# Side-chain replacements in a minibinder against UDP-N-acetylenolpyruvoylglucosamine reductase

The target is UDP-N-acetylenolpyruvoylglucosamine reductase from Oceanobacillus.

Target sequence: MKISSDILTPRDGNLKRPSQTNNASFQNLVQTQSEQLKTQEFTQMVKQITEQGDKLSRYRSFRELVKFKRMVKGFLEKATSEGYLLEKKQSFGMQGSRQLSTVKIIDEKIAKLAEDLMDEEKKTIDILGLIGEIKGLLVNIYT

Starting binder: GLDEIERALGKLALTADSPEDVIAGAPEIAREFREVAKEEGLSPEEIDELEEEVIRALREIFGGFNPENPELRAELNRAIRQFRRAVRNS

Co-folded model of the target and the binder:
Amino acid sequence: MKISSDILTPRDGNLKRPSQTNNASFQNLVQTQSEQLKTQEFTQMVKQITEQGDKLSRYRSFRELVKFKRMVKGFLEKATSEGYLLEKKQSFGMQGSRQLSTVKIIDEKIAKLAEDLMDEEKKTIDILGLIGEIKGLLVNIYT
Amino acid sequence: GLDEIERALGKLALTADSPEDVIAGAPEIAREFREVAKEEGLSPEEIDELEEEVIRALREIFGGFNPENPELRAELNRAIRQFRRAVRNS
Repeated sequence: MKISSDILTPRDGNLKRPSQTNNASFQNLVQTQSEQLKTQEFTQMVKQITEQGDKLSRYRSFRELVKFKRMVKGFLEKATSEGYLLEKKQSFGMQGSRQLSTVKIIDEKIAKLAEDLMDEEKKTIDILGLIGEIKGLLVNIYT
Repeated sequence: GLDEIERALGKLALTADSPEDVIAGAPEIAREFREVAKEEGLSPEEIDELEEEVIRALREIFGGFNPENPELRAELNRAIRQFRRAVRNS
């Protein structure tokens, strides 16, 4: 009677579920590591942008400005592809988006940076201040 | 004045998305150069010095893209020759 009852019970489901539990735990672990890797990539990009910003503030050349702008633009493109920002086409049709405002502000600050670089009365500290504002906006996108 | 040429170069640096955009922008820089040279009454020596500065700026903007295609360098050199001709015809 006990042997027949044990054979007929659906308790094998408990032993089958460790595989499903392990898959759920594995998927959760992979998701977490994927998010950490993305954060590390954005953090590394901000570090590189900061280093380029230091060169730009020291040399104040068109070469360093173009490099700085390309790094910021590459950051924004990657943030769009990873879902932190809306695509430009969708942004055109969406009003009042905070992400649209952030990208617009970054663009305006880069334009002002170019103007200030050509202004002999702007000091290195003024240039670094504006770069710091851009950096803060970039960090806010992925954090 | 000379600020107009600097603003045109800065605008090119900001709006260019590729080395090809820099090459395509050289004619507008040449037009701004000719207008400034006429308005300011620059001497031949002043024109030569400004021309050298503008060409260096164009090469700096182009170099910021770190282009690896040697044909793009040849295209830039052609655009610079066209720039020089446009400046001399003012």

All structures and effects described here are unverified computational predictions, not measurements.

## D17Q, E60R and F65W

In the starting design, the first baseline, the binder's loop residue D17 forms a salt bridge with target K73. On binder helix 3, E60 rests against target F62 and R63, while F65 lies against target V66 and R70 and hydrogen-bonds to R70 through its backbone.

With D17Q, E60R and F65W present, the binder's hold is predicted to loosen. The variant cannot be placed reliably on the target. Removing two negative charges and adding a positive one may suit this basic surface poorly, though the bulkier tryptophan could also contribute.

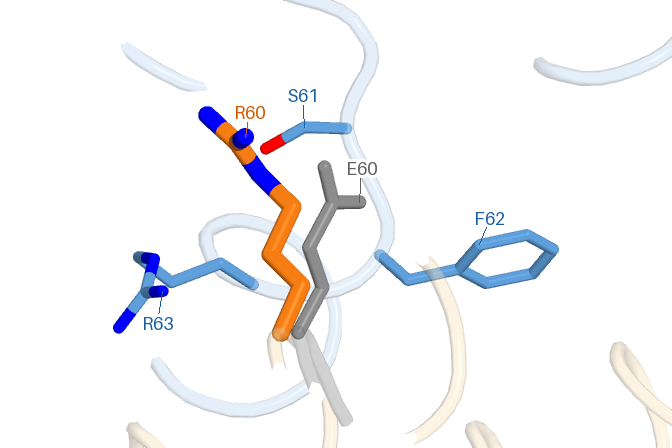
E60R, laid onto the earlier design's pose near target S61, F62 and R63, with the old side chain gray, the new one orange and target residues blue. Dashes in these pictures mark polar contacts in a single prediction; the text follows the consensus of the predictions, so the two can differ.

## L9I and F65L

Binder L9, on helix 1, touches the ring of target F62, and binder F65 covers target V66 and R70.

Predicted binding after L9I and F65L is worse than the baseline's, and no dependable pose emerges. Both replacements remain hydrophobic, which suggests that shape matters at one or both sites: isoleucine branches nearer the backbone, and leucine lacks phenylalanine's flat face.

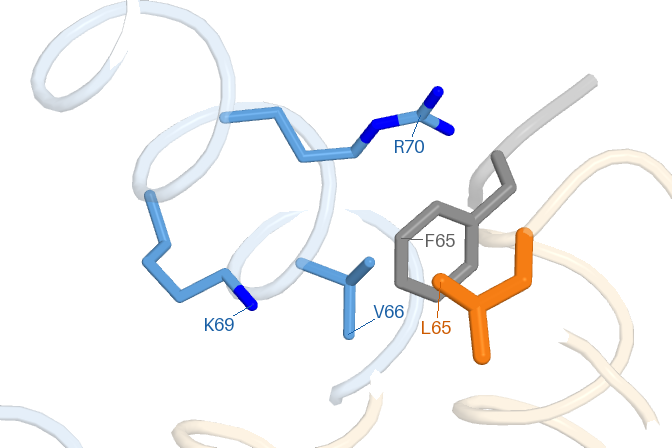
F65L beside target V66, K69 and R70.

## G10A and E51N

Binder G10, on helix 1, only grazes target F62 and M118. Binder E51, on helix 3, has no lasting contact with the target.

For G10A with E51N, the computed trend in binding is steeply upward, and this variant becomes the baseline. The new A10 settles against target M118, while N51 stays out of contact. Nearby, binder L14 exchanges target I110 for L65. Alanine's methyl group plausibly fills a small hydrophobic gap and steadies the helix, although its effect cannot be separated from that of E51N.

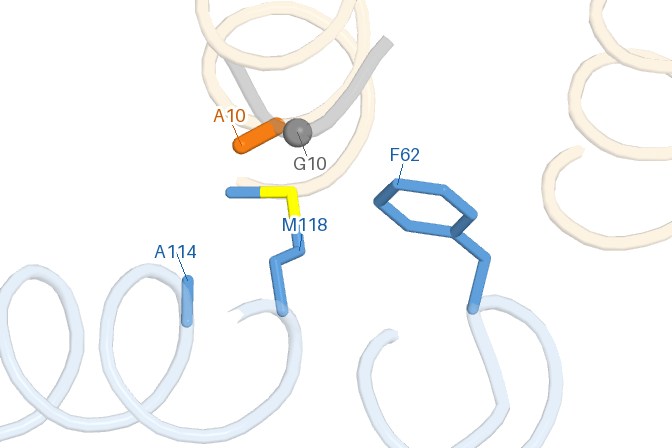
G10A with target F62, A114 and M118.

## E6D, E60W and F65L

Binder E6, on helix 1, brushes target M118. In this baseline, binder E60 hydrogen-bonds to the backbone of target F62 as well as lying against F62 and R63, and binder F65 still meets target V66 and R70.

Once E6D, E60W and F65L are made, the modelled hold weakens sharply, leaving the binder's position uncertain. Tryptophan cannot accept a hydrogen bond as glutamate does, and leucine again removes the ring at position 65. Either loss may matter more than shortening the peripheral E6.

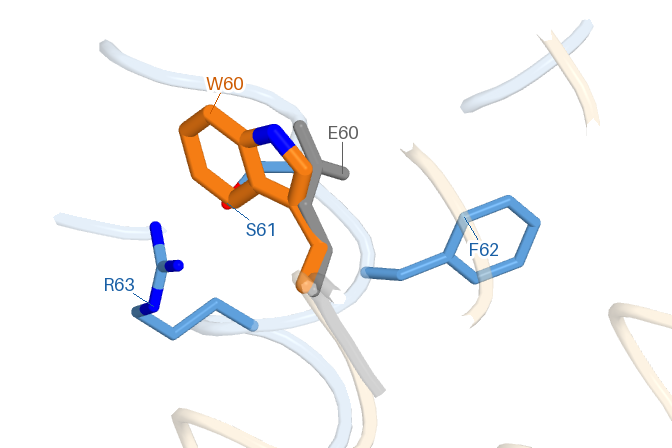
E60W, laid onto the earlier design's pose, with target S61, F62 and R63.

## L14Y and A16D

Binder L14, on helix 1, nestles among target L65, A111 and A114. Its backbone hydrogen-bonds to target K69, as does that of binder A16 in the following loop.

After L14Y and A16D, binding is expected to fall far below the baseline's. No trustworthy arrangement is found. Tyrosine may fit poorly where leucine sits, and aspartate, despite the nearby lysine, may disturb a loop that engages it through the backbone.

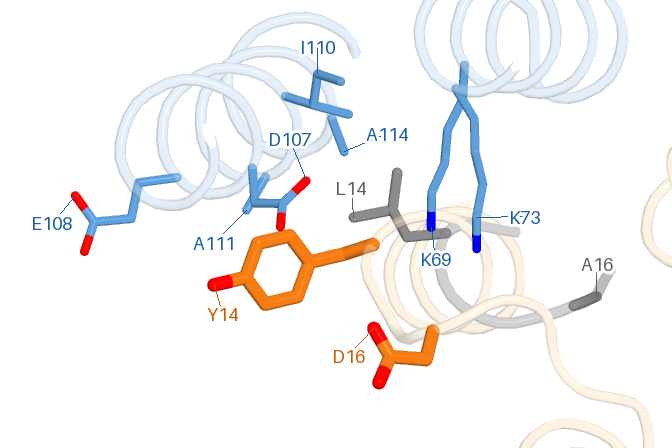
L14Y and A16D among target K69, K73, I110, A111 and A114.

## A13V, A57E and F65I

Binder A13, on helix 1, offers target K69 a backbone hydrogen bond. On helix 3, binder A57 touches target F62, and F65 adjoins target V66 and R70.

Together, A13V, A57E and F65I send predicted binding far downward, with no clear binding geometry. Valine and isoleucine branch close to the backbone and favor helices less than alanine does, while glutamate brings bulk and charge to an aromatic contact. Any of these could be responsible.

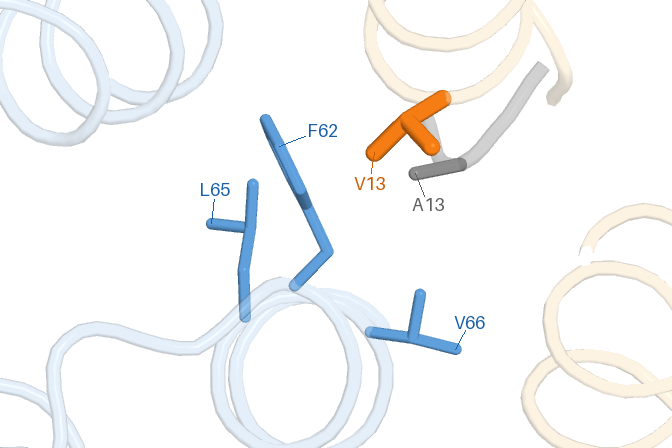
A13V near target F62, L65 and V66.

## L9N and E60S

Binder L9 and E60 both contact target F62, and E60 also bonds to its backbone and lies along target R63.

With L9N and E60S in place, the hold is predicted to slacken greatly, and the modelled complex is unreliable. Asparagine probably makes a poor partner for the ring, and serine may be too short to reproduce glutamate's hydrogen bond.

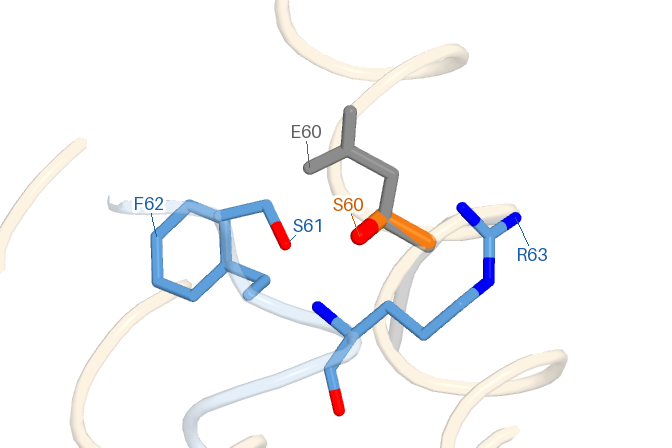
E60S, laid onto the earlier design's pose, beside target S61, F62 and R63.

## A16N and F65V

Binder A16 engages target K69 through its backbone, while binder F65 spans target V66 and R70.

Computed binding after A16N and F65V is much poorer than the baseline's, and where the binder sits is unresolved. Valine offers far less surface than phenylalanine. Asparagine keeps the backbone atoms needed for the K69 bond, but may change how the loop presents them.

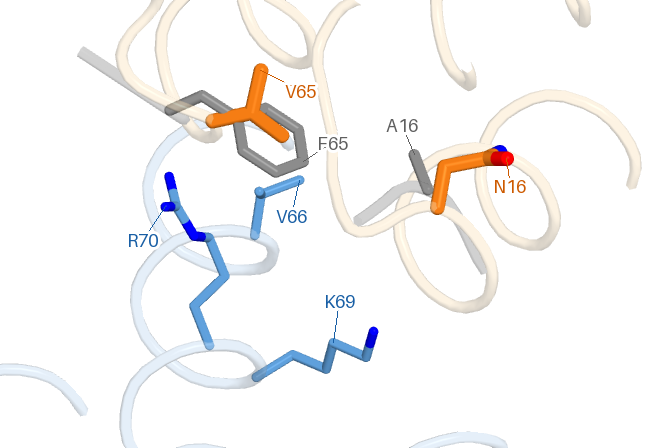
F65V and A16N with target V66, K69 and R70.

## E60R and I61L

These neighbors on binder helix 3 share target F62. E60 also meets target R63, and I61 reaches target V66.

The predicted effect of E60R with I61L is a steep drop in binding, with no settled pose. Arginine gives up the hydrogen-bond acceptor and brings a like charge toward target R63. That could suffice, so the cost of exchanging isoleucine for its isomer remains unknown.

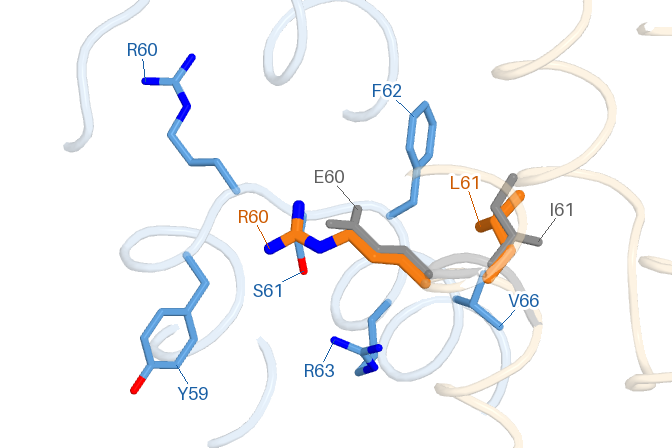
E60R and I61L, laid onto the earlier design's pose, near target S61, F62, R63 and V66.

## D17Q and I61W

Binder D17 pairs with target K73, and binder I61 fits against target F62 and V66.

When D17Q and I61W are combined, the expected hold is far looser, and the binder has no well-defined placement. Neutral glutamine cannot form the salt bridge, and tryptophan may be too large for the space isoleucine occupies.

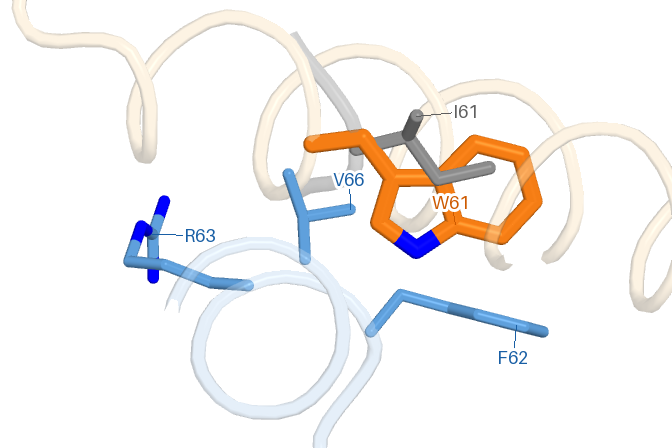
I61W, laid onto the earlier design's pose, with target F62, R63 and V66.

## E6F and G63E

Binder E6 has only a glancing contact with target M118, as does binder G63, on helix 3, with target R63.

Predicted binding after E6F and G63E is better than the baseline's, and both replacements are carried forward. The new contacts remain faint: binder F6 skims target F62 and M118, and binder E63 skims target R63. Binder L14 loses its backbone bond to target K69 but now leans against K69 and I110.

These contacts do not clearly explain the gain. Phenylalanine may suit the hydrophobic edge, while glutamate may steady the helix and complement the target's positive charge.

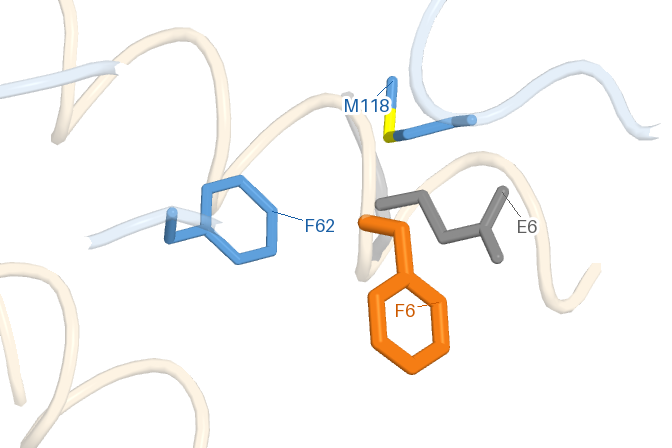
E6F beside target F62 and M118.

## A16Q and D17W

In the binder's loop, A16 hydrogen-bonds to target K69 through its backbone, and D17 forms the salt bridge to target K73.

For A16Q with D17W, modelled binding moves sharply downward, and no convincing complex results. Tryptophan, like glutamine earlier, removes the charge at position 17. Enlarging both residues may also crowd the loop.

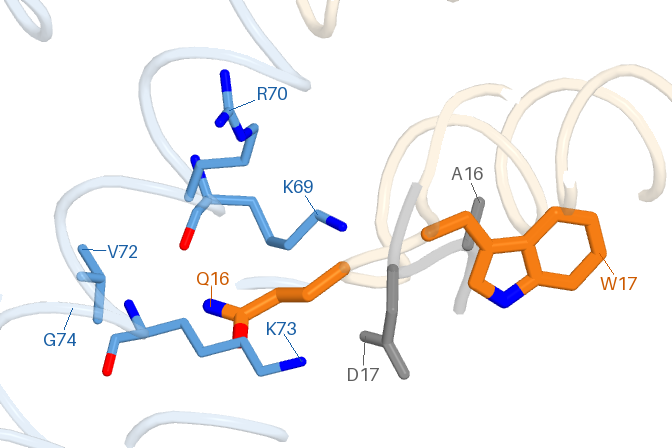
A16Q and D17W, laid onto the earlier design's pose, near target K69, R70 and K73.

## L9Q and I61V

Binder L9 and I61 converge on target F62 from separate helices, with I61 also touching target V66.

With L9Q and I61V present, the hold is predicted to weaken greatly, and the binder's orientation is in doubt. One side chain becomes polar and the other smaller, which probably erodes the hydrophobic seat for target F62.

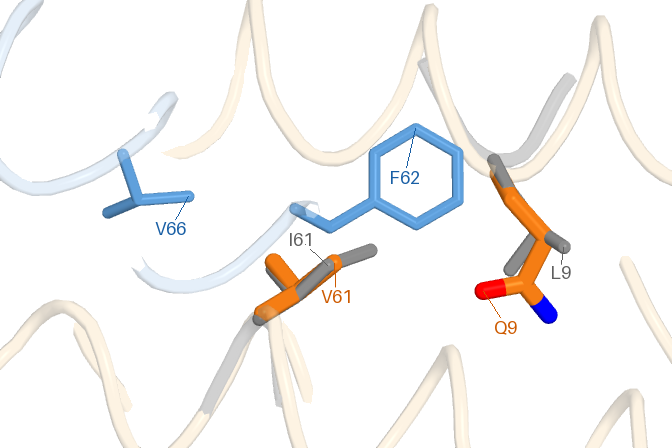
I61V and L9Q with target F62 and V66.

## A57L, I61F and F65Y

Along one face of binder helix 3, A57 meets target F62, I61 meets target F62 and V66, and F65 meets target V66 and R70, with a backbone bond to R70.

After A57L, I61F and F65Y, expected binding is far worse than the baseline's, and no pose can be trusted. All three side chains grow, suggesting that this face has little room to spare, though no single replacement can be blamed.

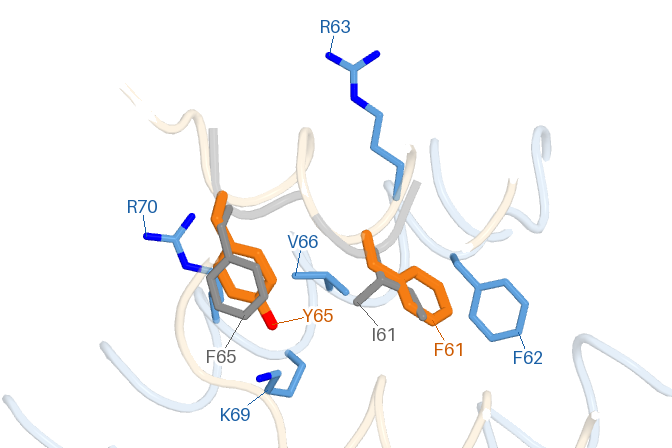
F65Y and I61F, laid onto the earlier design's pose, near target F62, V66 and R70.

## L14A, E60S and F65N

Binder L14 now sits among target L65, K69, I110 and A111. Binder E60 retains its contacts with target F62 and R63, and binder F65 with target V66 and R70.

L14A, E60S and F65N together bring a large computed decline in binding, and the complex is poorly defined. Here all three side chains shrink, probably stripping away contact surface across both helices.

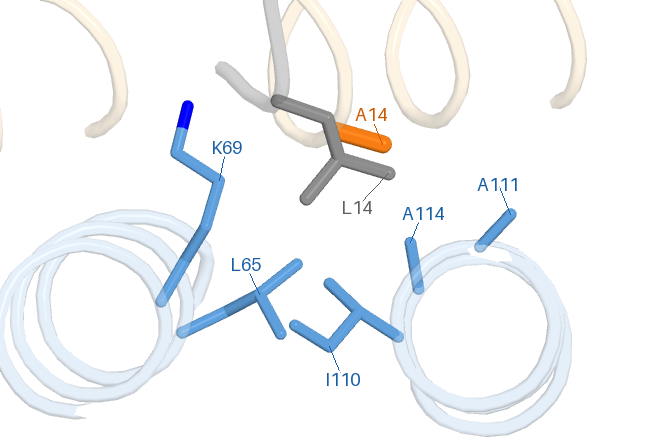
L14A among target L65, K69, I110, A111 and A114.

## T15S, A26V and N66E

Binder T15, on helix 1, and A26, on helix 2, make no persistent contact with the target. Binder N66, in the loop after helix 3, lightly touches target R70.

With T15S, A26V and N66E, the hold is predicted to tighten, and the variant becomes the baseline. Binder E66 lies against target K67 and forms salt bridges with K67 and R70, while S15 and V26 stay off the interface. The new charge pairing is the likeliest explanation, although indirect effects of the other replacements cannot be excluded.

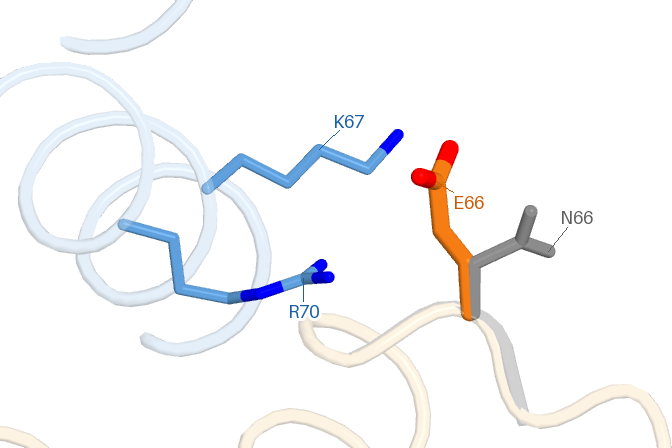
N66E with target K67 and R70.

## The resulting design

The best design overall carries E6F, G10A, T15S, A26V, E51N, G63E and N66E. Its interface is modelled with confidence, and its predicted binding is far better than that of the starting design.

Final binder: GLDEIFRALAKLALSADSPEDVIAGVPEIAREFREVAKEEGLSPEEIDELNEEVIRALREIFEGFEPENPELRAELNRAIRQFRRAVRNS

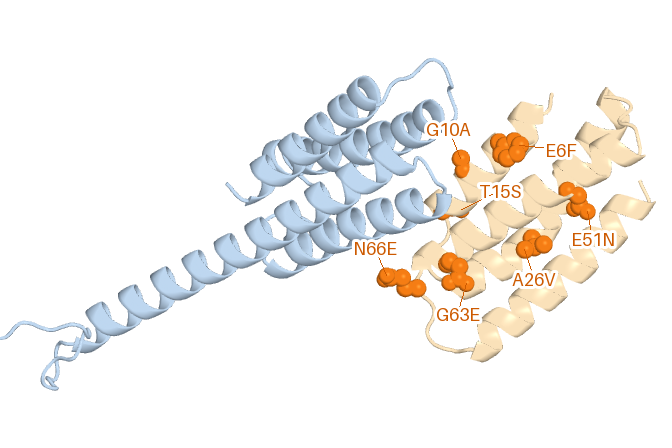
The whole final complex, with the target pale blue, the binder pale orange and side chains that differ from the start as orange spheres.

## What the target asks of a binder

The predictions favor a closely fitted hydrophobic center. Binder L9, A57 and I61 gather around target F62, the ring of binder F65 covers target V66 and R70, and binder L14 lies among target L65, K69, I110 and A111. Alanine at binder position 10 appears to suit target M118.

Around this center, they favor acidic side chains facing basic ones: binder D17 for target K73, E66 for target K67 and R70, and E60 beside target R63, where it also bonds to the backbone of F62. Binder A13 and A16 bond to target K69 through their backbones, as G64 and F65 do to R70, and small residues seem safest at positions 13 and 16.

The predictions argue against removing the acids at 17 and 60, or changing the size, shape or polarity of the central residues. Every variant altering those positions fares worse, though each carries several replacements, so individual requirements remain inferences. The predicted gains come from variants that preserve the established contact residues and alter only positions with little or no prior contact.